Researcher: The target is a VOC family protein from Bacillus, and the binder is a 77-residue minibinder.
Target sequence: MEIKRITRKEFESFPKFKNVEEAIKFFKEKYGDHFMEQGLGPFEEFELGKYYHHLLVLDKEGLKRMSEWMIKNNRLTFPEDSYSETKGMNESVQAIFIFENGRVQVSNLAEE
Starting binder sequence: GKKKISYKKFAKEFIDQLEEVKNSNLSKEEKLKEMQDIAQKAYEIADGNVEFVDEEPEDNEVQLKGLLVLVFPFLSR

The predicted pose of the binder on its target:
Amino acid sequence: MEIKRITRKEFESFPKFKNVEEAIKFFKEKYGDHFMEQGLGPFEEFELGKYYHHLLVLDKEGLKRMSEWMIKNNRLTFPEDSYSETKGMNESVQAIFIFENGRVQVSNLAEE
Amino acid sequence: GKKKISYKKFAKEFIDQLEEVKNSNLSKEEKLKEMQDIAQKAYEIADGNVEFVDEEPEDNEVQLKGLLVLVFPFLSR
């Protein structure tokens, strides 16, 4: 099942979170099984602090195909959209970064 | 200088480690933990004082994003 990419407007409507646990709870409640709590990290962002990487899975089948292509080709880079065999695969996920202070960033926000 | 690492070897070793965890008898939670550790270690290597040879050297960050996506399919099985 597919869901739409988080838009800038939707992102701007998110509440402020006190901590990581509140942010995780929000994403689990709002997006259900599309929110994948990866918990990768901590990573450091200069001046913003430490954060953890999670995923919003927009298209489960697309993500599976993208991962299989990367494994088959021994590639760690996302496939290019211009290649016919990989077209659209990078649209399958949206990264969610949750900072230790509860701040959230979302990759590749849709315009609307 | 920088430590020189073969991109092809680095990518293969990382993928092989993830596949070994995927094919193990670990619980789903244990597989997640192991894959997180593998991804974190690979990220720290690529973010360190390293130059990838035998590949275009420009975009370690793009390559690291690929690492983060690969964890999910192993967990969804």
């Amino acid at each position: 099942m597919e869901i739409k990419r988080i838009t800038r407007k939707e992102f701007e409507s998110f509440p402020k979170f006190k901590n990581v646990e509140e942010a995780i709870k929000f994403f689990k409640e709002k997006y259900g099984d599309h929110f994948m709590e990866q918990g990768l990290g901590p990573f450091e962002e200069f001046e913003l602090g430490k954060y953890y990487h999670h995923l919003l899975v927009l298209d489960k089948e697309g993500l599976k195909r993208m991962s299989e292509w990367m494994i088959k080709n021994n590639r760690l880079t996302f496939p290019e959209d211009s290649y016919s065999e990989t077209k659209g695969m990078n649209e399958s996920v949206q990264a969610i970064f949750i900072f230790e202070n509860g701040r959230v960033q979302v990759s590749n926000l849709a315009e609307e | 200088g920088k430590k020189k690492i073969s991109y092809k070897k680095f990518a293969k070793e990382f993928i092989d480690q993830l596949e070994e965890v995927k094919n193990s008898n670990l619980s789903k939670e244990e597989k997640l933990k192991e894959m997180q550790d593998i991804a974190q270690k690979a990220y720290e290597i690529a973010d360190g004082n390293v130059e990838f040879v035998d590949e275009e050297p420009e975009d370690n960050e793009v390559q690291l994003k690929g690492l983060l996506v690969l964890v999910f399919p192993f967990l969804s099985r």
The structures and the binding outcomes we discuss all come from a structure prediction model; no assay has measured any of them. Had the starting design carried Glu58Val, would it be predicted to hold the target more firmly?

Modeller: Yes, more firmly, by the model's estimate, so Glu58Val becomes the current lead. Binder residue 58 sits in the loop before helix 3. Glu58 has no steady contact with the target, whereas Val58 packs against target Thr77. A small apolar side chain probably suits that spot better than an unpaired charge. Nearby, binder Tyr7 gains target Arg75, while binder Leu68 loses a backbone hydrogen bond to target Gln38.

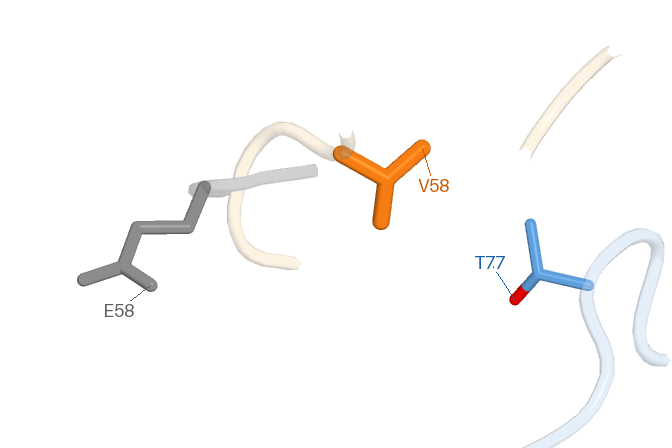
Glu58Val beside target Thr77, with the old side chain in gray, the new one in orange and the target in blue; the old binder is laid onto the new pose. Throughout, dashed lines are the polar contacts of just the one model drawn; the text follows the consensus of the predictions, so the two can differ.

Researcher: True or false: Glu55Asp + Phe72Tyr is predicted to bind less tightly than the current lead.

Modeller: True, it is predicted to bind less tightly, and the lead stays. Glu55, in the loop before helix 3, forms a salt bridge with target Arg75; Asp55 makes no steady contact. On helix 3, Phe72 packs on target Met36, Val57 and Leu63, and Tyr72 loses Val57. The whole pose also shifts. Asp's shorter side chain may not reach the arginine, but the two substitutions come together, so neither can be blamed alone.

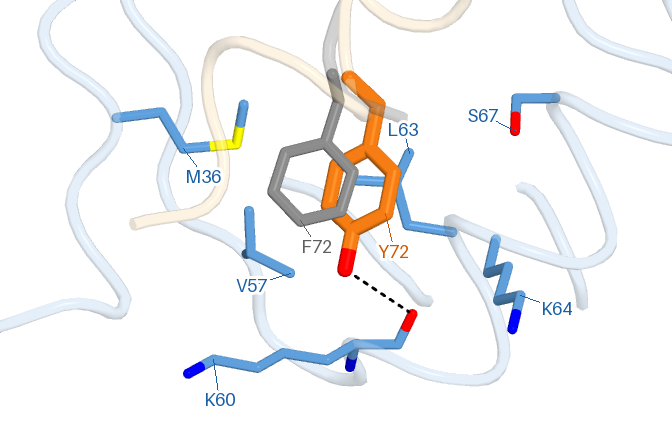
Phe72Tyr among target residues Met36, Val57, Lys60, Leu63, Lys64 and Ser67.

Researcher: Is Ala11Asn + Ala39Arg + Gln40Tyr likely to strengthen binding?

Modeller: No, it probably weakens it, and by a large margin. The model finds no pose it trusts, so there are no new contacts to read. In the lead, Ala11 on helix 1 packs on target Leu76, and Ala39 on helix 2 packs on target Leu40. Next to it, Gln40 packs on target Gly41 and Phe43, and its side chain hydrogen-bonds to the backbone of Gly41. The mutant puts larger side chains at all three positions, which may crowd the interface. The lead is unchanged.

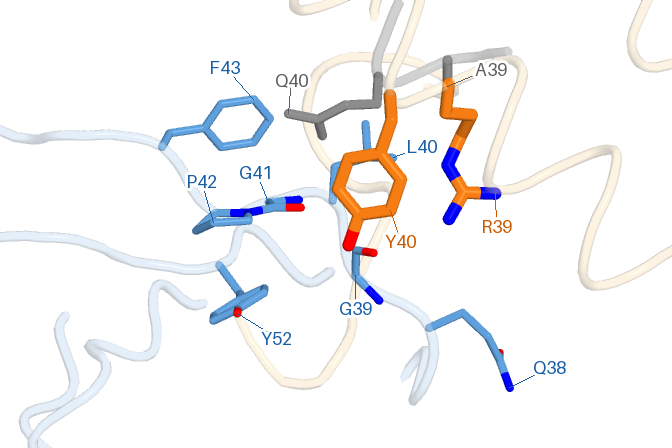
Gln40Tyr and Ala39Arg near target residues Gln38 to Phe43 and Tyr52, with the mutant laid onto the current lead's pose.

Researcher: Had the lead carried Leu64Lys alone, would it be expected to hold on more firmly?

Modeller: No, far less firmly, according to the prediction. Binder Leu64, on helix 3, packs on target Phe43 and His53. With Lys64 the model no longer commits to a binding pose. Swapping an apolar side chain for a charged one beside Phe43 is a plausible cost in this background. The lead stands.

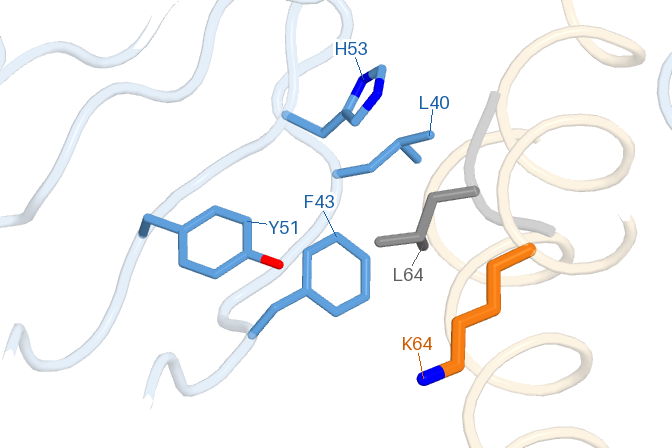
Leu64Lys near target residues Leu40, Phe43, Tyr51 and His53.

Researcher: True or false: the Leu70Trp mutant is predicted to bind less tightly than the current lead.

Modeller: True, less tightly in the model, so it is not kept. Leu70, on helix 3, packs on target Met70, Ile71 and Leu76. Trp70 keeps all three and adds a side-chain hydrogen bond to the backbone of target Arg75. Elsewhere, though, binder Tyr7 loses Leu76, Gln36 loses Gln38 and Val58 loses Thr77. The larger ring may be disturbing its neighbours, at more cost than the new bond repays.

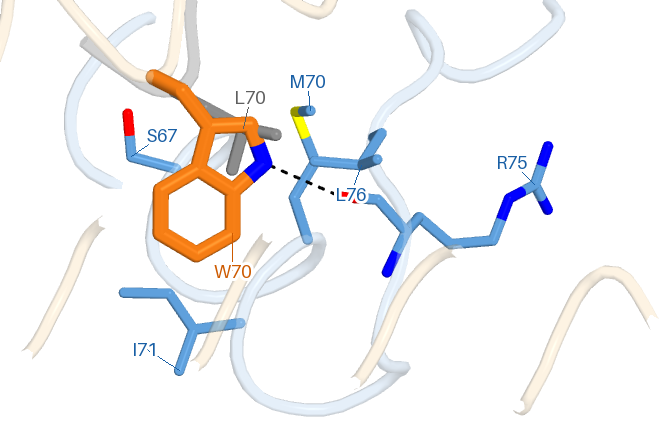
Leu70Trp against target residues Ser67, Met70, Ile71, Arg75 and Leu76.

Researcher: Is Gln40Asn + Glu55Arg + Glu61Gln + Leu64Gln likely to strengthen binding?

Modeller: No, the prediction is much weaker binding, with no reliable pose. Four sets of contacts are at stake: Gln40 with target Gly41 and Phe43, the Glu55 salt bridge to target Arg75, Glu61 on helix 3 with target Phe97 and Ser107, and Leu64 with target Phe43 and His53. Arg55 would face Arg75 with like charge, a likely problem, though the mutant cannot separate the four effects. The lead remains as it was.

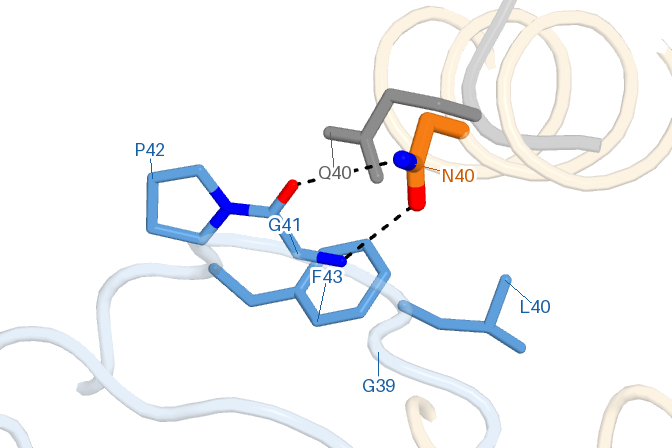
Gln40Asn near target residues Gly39, Leu40, Gly41, Pro42 and Phe43.

Researcher: Had the lead carried Val58Tyr + Leu68Met + Phe72Met, would it be predicted to grip more firmly?

Modeller: No, about as firmly as before, so the lead is retained. Tyr58 still packs on target Thr77. On helix 3, Met68 keeps target Leu40, His53, His54 and Leu55 but loses Met36 and Gly39, while Met72 keeps Met36 and Leu63 but loses Val57. Methionine is apolar like the residues it replaces, which may be why so much of the packing survives.

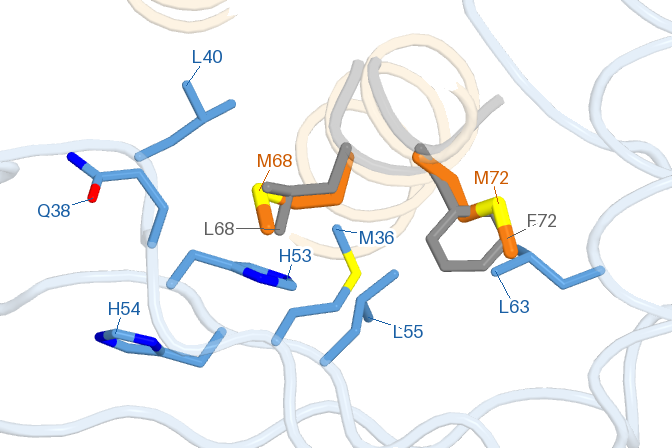
Leu68Met and Phe72Met among target residues Met36, Gln38, Leu40, His53, His54, Leu55 and Leu63.

Researcher: True or false: Leu70Tyr is predicted to bind less tightly than the current lead.

Modeller: True, less tightly by prediction, and it is set aside. Tyr70 keeps only target Ile71, losing the Met70 and Leu76 contacts that Leu70 makes. Binder Tyr7 also loses Leu76, and Ile15 loses Ile71. As with tryptophan here, a bulky aromatic seems a poor stand-in for leucine.

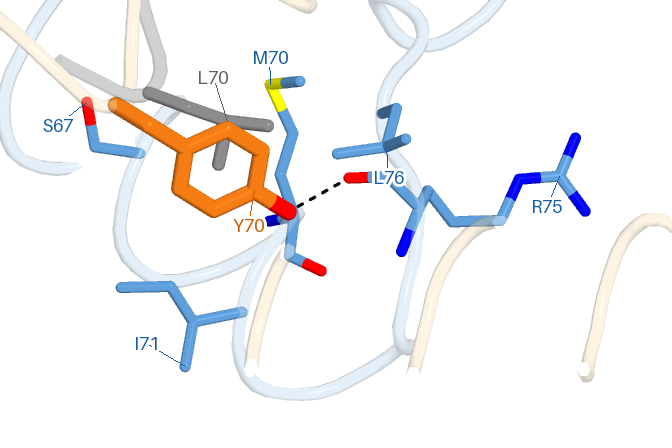
Leu70Tyr against target residues Ser67, Met70, Ile71, Arg75 and Leu76.

Researcher: Is Lys65Tyr + Val69Leu likely to strengthen binding?

Modeller: No, it probably weakens it greatly; the model offers no dependable pose. Both positions are on helix 3. Lys65 hydrogen-bonds to target Asn90 and packs on Val93, and Val69 packs on target Leu63, Met66, Ser67 and Met70. Val69Leu is a mild change in character but adds size, so a tight fit there is possible. The pair does not show which substitution matters more, and the lead holds.

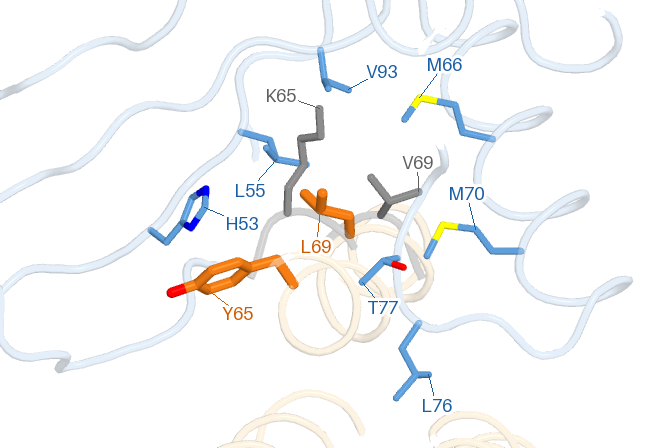
Val69Leu and Lys65Tyr near target residues His53, Leu55, Met66, Met70, Leu76, Thr77 and Val93, with the mutant laid onto the current lead's pose.

Researcher: Had the lead carried Leu32Tyr + Gln63Trp, would it be expected to bind more firmly?

Modeller: No, far less firmly in the prediction, again without a credible pose. Leu32, on helix 2, packs on target Gln38. Gln63, on helix 3, has only slight contact with target Leu76 and Thr77. Those modest contacts do not explain so large a drop; the added aromatic bulk may be part of it. The lead does not change.

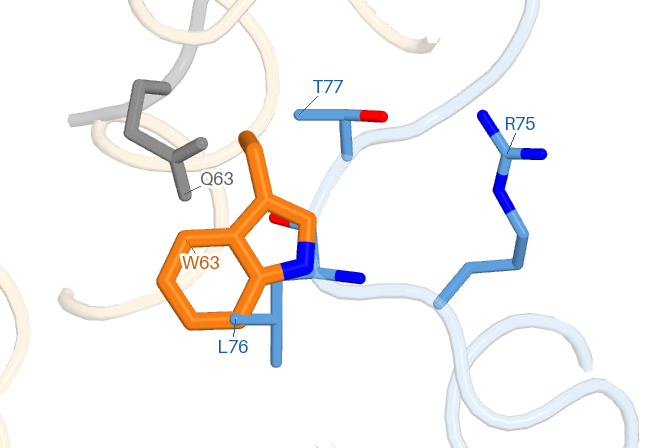
Gln63Trp near target residues Arg75, Leu76 and Thr77, with the mutant laid onto the current lead's pose.

Researcher: True or false: Leu64Ala + Lys65Asn + Leu70Lys is predicted to bind less tightly than the lead.

Modeller: True, and the predicted loss is large, with no pose to rely on. The mutant removes Leu64, which packs on target Phe43 and His53, Lys65 with its hydrogen bond to target Asn90, and Leu70 on target Met70, Ile71 and Leu76. Lys70 would bring a charge to an apolar patch, a likely penalty, but the three effects are not separable. The lead is kept.

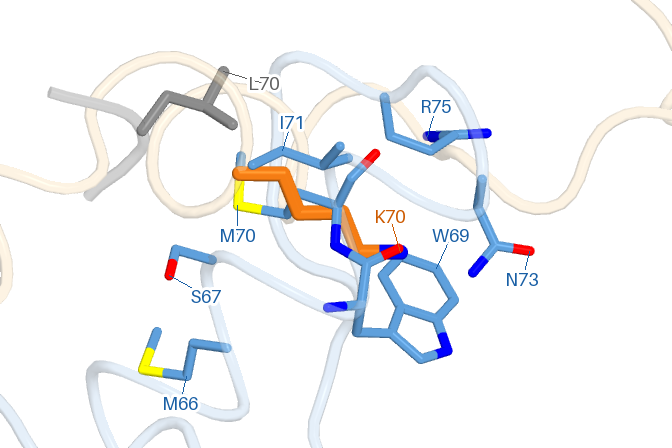
Leu70Lys near target residues Met66, Ser67, Trp69, Met70, Ile71, Asn73 and Arg75, with the mutant laid onto the current lead's pose.

Researcher: Is Glu55Leu + Leu64Lys likely to strengthen binding?

Modeller: No, the model expects much weaker binding and gives no firm pose. Leu55 cannot form the salt bridge that Glu55 makes with target Arg75. Leu64Lys is already predicted to be very damaging on its own in this lead, so the share due to residue 55 stays unclear. The lead is the same as before.

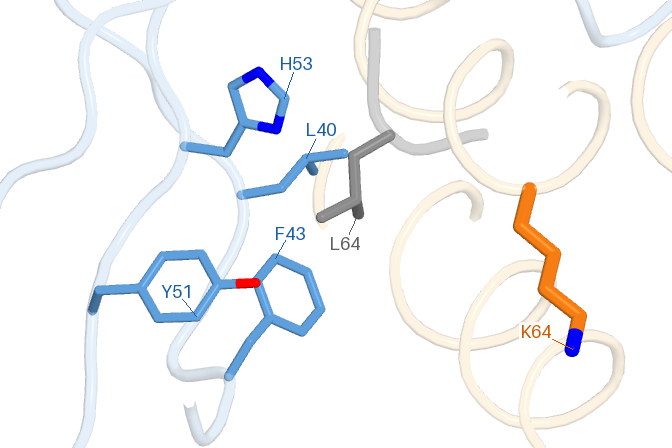
Leu64Lys near target residues Leu40, Phe43, Tyr51 and His53, with the mutant laid onto the current lead's pose.

Researcher: Had the lead carried Leu32Ile + Leu68Gln, would it be predicted to hold more firmly?

Modeller: No, far less firmly, with the pose left unresolved. Leu32 packs on target Gln38. Leu68 is far more engaged, packing on target Met36, Gly39, Leu40, His53, His54 and Leu55. Putting a polar glutamine into that largely apolar pocket is the likelier harm, though the mutant does not isolate it. The lead carries on.

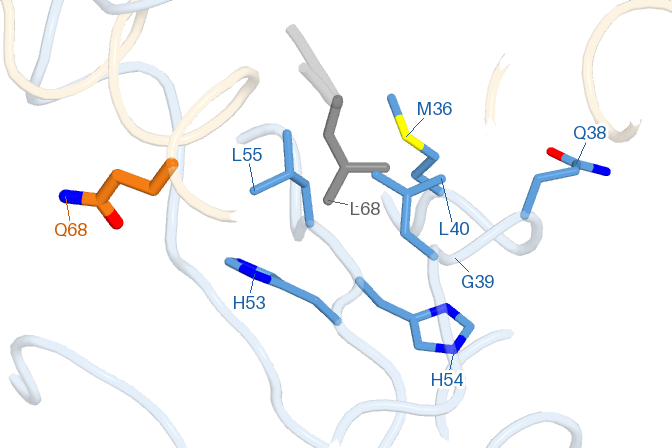
Leu68Gln near target residues Met36, Gln38, Gly39, Leu40, His53, His54 and Leu55, with the mutant laid onto the current lead's pose.

Researcher: True or false: Leu64Lys + Pro73Glu is predicted to bind less tightly than the current lead.

Modeller: False; it is predicted to bind far more tightly, and the pair becomes the current lead. Binder Lys64 packs on target Leu40, Phe43 and His53 and hydrogen-bonds to target Tyr51. At the far end of helix 3, Pro73 touches only target Ser67, while Glu73 packs on both Ser67 and target Lys64. Glu73's negative charge probably suits that lysine. Since Leu64Lys alone is predicted to be far worse, Pro73Glu appears to be essential to the gain, but the contacts do not explain its size.

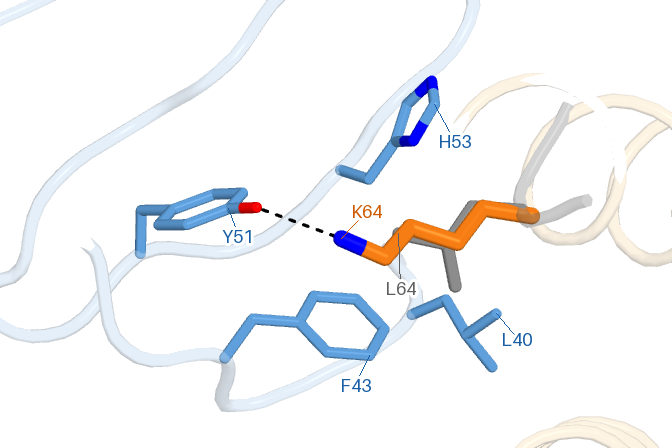
Leu64Lys near target residues Leu40, Phe43, Tyr51 and His53.

Researcher: Is Gln36Leu likely to strengthen binding?

Modeller: Yes, likely, and it joins the lead. Gln36, on helix 2, packs on target Gln38, and its side chain hydrogen-bonds to the backbone of target Gly39. Leu36 gives up that bond but packs on target Met36, Gln38, Gly39 and Leu40. The wider apolar contact probably outweighs the lost hydrogen bond.

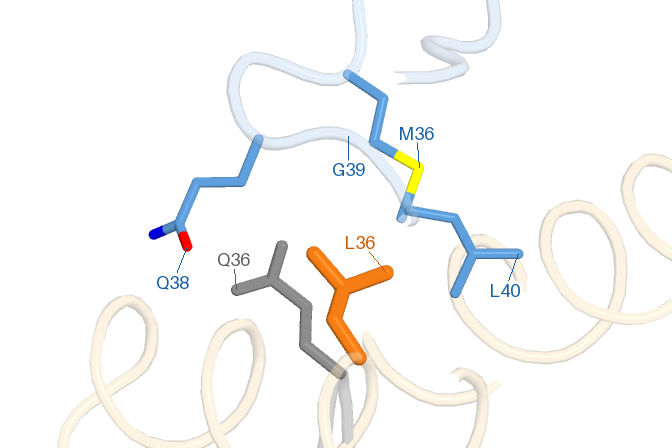
Gln36Leu beside target residues Met36, Gln38, Gly39 and Leu40.

Researcher: Had this lead carried Ala39Trp + Gln63Trp + Val69Met + Leu70Met, would it be expected to bind more firmly?

Modeller: No, far less firmly by prediction, and no trustworthy pose emerges. Ala39 only grazes target Leu40, and Gln63's side chain hydrogen-bonds to the backbone of target Leu76. Val69 packs on target Leu63, Met66 and Ser67, and Leu70 on Ser67, Met70, Ile71 and Leu76. Two tryptophans add a lot of bulk, which may be hard to fit, but no single substitution can be singled out. The lead stays.

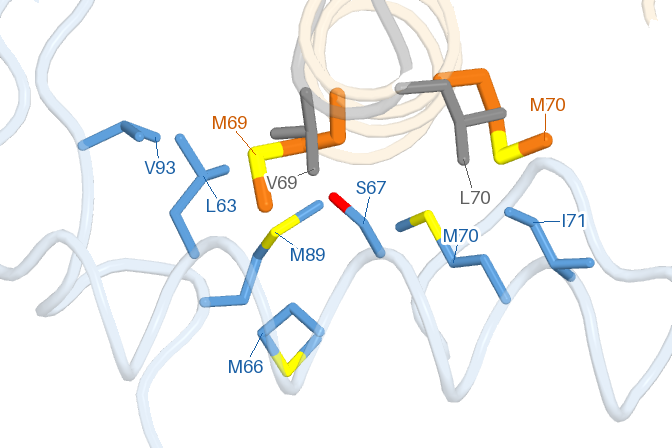
Val69Met and Leu70Met near target residues Leu63, Met66, Ser67, Met70, Ile71, Met89 and Val93.

Researcher: True or false: Ala11Val + Asn25Ser + Phe72Met is predicted to bind less tightly than the lead.

Modeller: False; the model has it binding more tightly, and all three substitutions are carried forward. Val11 packs on target Asn74, Arg75 and Leu76, just as Ala11 does. Met72 keeps Phe72's contacts with target Met36, Val57 and Leu63. Residue 25, in a loop, has no steady contact either way. Binder Glu73 gains a hydrogen bond to target Ser67, but Gln63 loses its bond to the backbone of Leu76. These contacts do not clearly account for the gain.

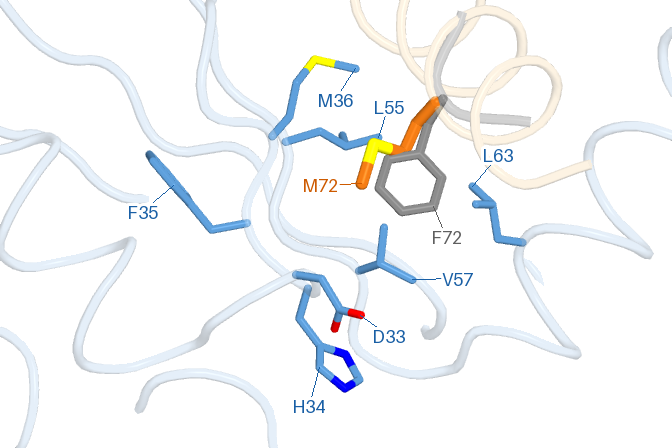
Phe72Met among target residues Asp33, His34, Phe35, Met36, Leu55, Val57 and Leu63.

Researcher: Is Pro57Lys + Val62Glu + Gln63Val + Lys65Gln likely to strengthen binding?

Modeller: Yes, likely, and the four together form the new current lead. Residue 57, in the loop, touches nothing steadily before or after. On helix 3, Glu62 keeps Val62's packing on target Thr77 and adds a side-chain hydrogen bond to the backbone of target Phe78. Val63 has lighter contact with target Leu76 than Gln63 does, and Gln65 gives up Lys65's hydrogen bond to target Asn90. Binder Tyr7 gains hydrogen bonds to Thr77. The new polar contacts may help, but credit belongs to the group.

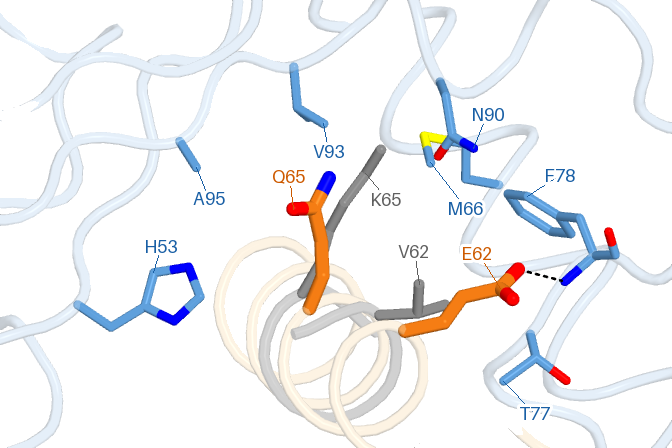
Lys65Gln and Val62Glu near target residues His53, Met66, Thr77, Phe78, Asn90, Val93 and Ala95.

Researcher: Had the lead carried Glu55Trp + Glu62Tyr + Leu67Tyr + Val69Asp, would it be predicted to hold more firmly?

Modeller: No, far less firmly in the model, so the lead stands. Trp55 loses the salt bridge to target Arg75, and Tyr62 loses the hydrogen bond to the backbone of Phe78. Tyr67, on helix 3, keeps target Leu76 and adds Leu40. Asp69 keeps target Leu63 and Met70 but loses Met66 and Val93. A charge in that apolar patch is a likely cost, though the blame is shared among four substitutions.

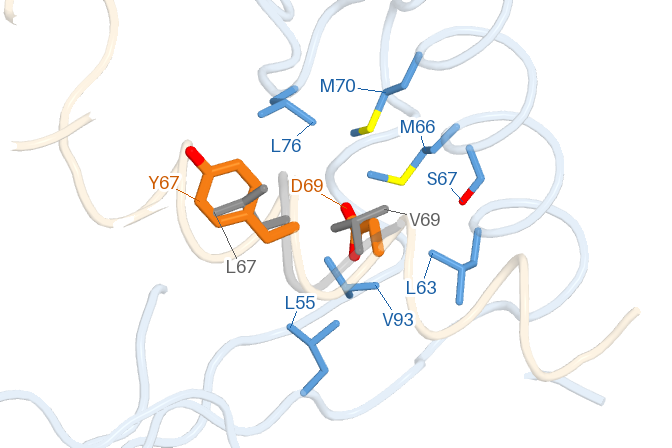
Val69Asp and Leu67Tyr near target residues Leu55, Leu63, Met66, Ser67, Met70, Leu76 and Val93.

Researcher: Which design is the best overall, then?

Modeller: The lead that gained Pro57Lys + Val62Glu + Gln63Val + Lys65Gln, on top of the earlier accepted substitutions. It is predicted to bind far better than the starting design.
Final binder sequence: GKKKISYKKFVKEFIDQLEEVKNSSLSKEEKLKEMLDIAQKAYEIADGNVEFVDEEKVDNEEVKQGLLVLVMEFLSR

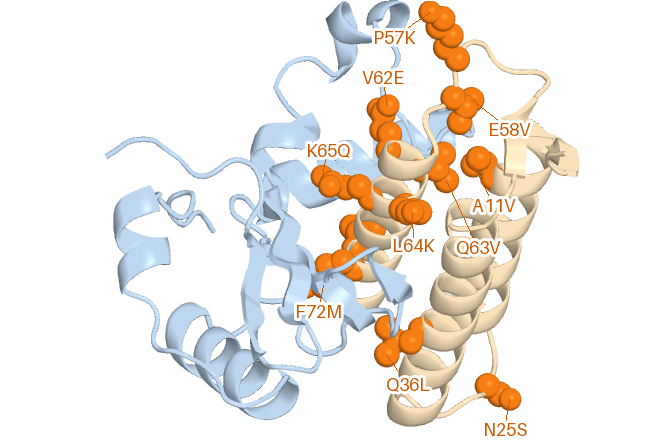
The whole final complex, with the target in pale blue, the binder in pale orange and the side chains that differ from the start as orange spheres.

Researcher: What does this target want from a binder?

Modeller: The predictions favor an apolar face on helix 3. Leu68 fills the pocket around target Met36, Leu40, His53, His54 and Leu55; methionine is tolerated there in a neutral trio, while glutamine appears in a failing pair. Leu70 covers target Ile71 and Leu76, and both aromatic replacements tested alone are predicted to be worse. Val69 is best left alone, since leucine, methionine and aspartate all appear in failing mutants, though never by themselves. Position 72 accepts methionine in company.

On helix 2, leucine at 36 is favored on its own evidence. Ala39 and Gln40 look worth keeping, as larger residues at 39 and either tyrosine or asparagine at 40 occur only in failing combinations. In the loop, valine at 58 is favored over glutamate.

Polar groups pay where they have a partner. Glu55 pairs with target Arg75, and every mutant that replaces it is predicted to be worse, always alongside other changes. Glu62 reaches the backbone of target Phe78, and Glu73 sits by target Ser67 and Lys64. Lys64 on the binder is favored only together with Glu73; without it, the same lysine is predicted to be very harmful.

So avoid charge or extra bulk in the apolar patch, avoid giving up the Arg75 salt bridge, and test substitutions in context, because a partner can reverse the predicted result.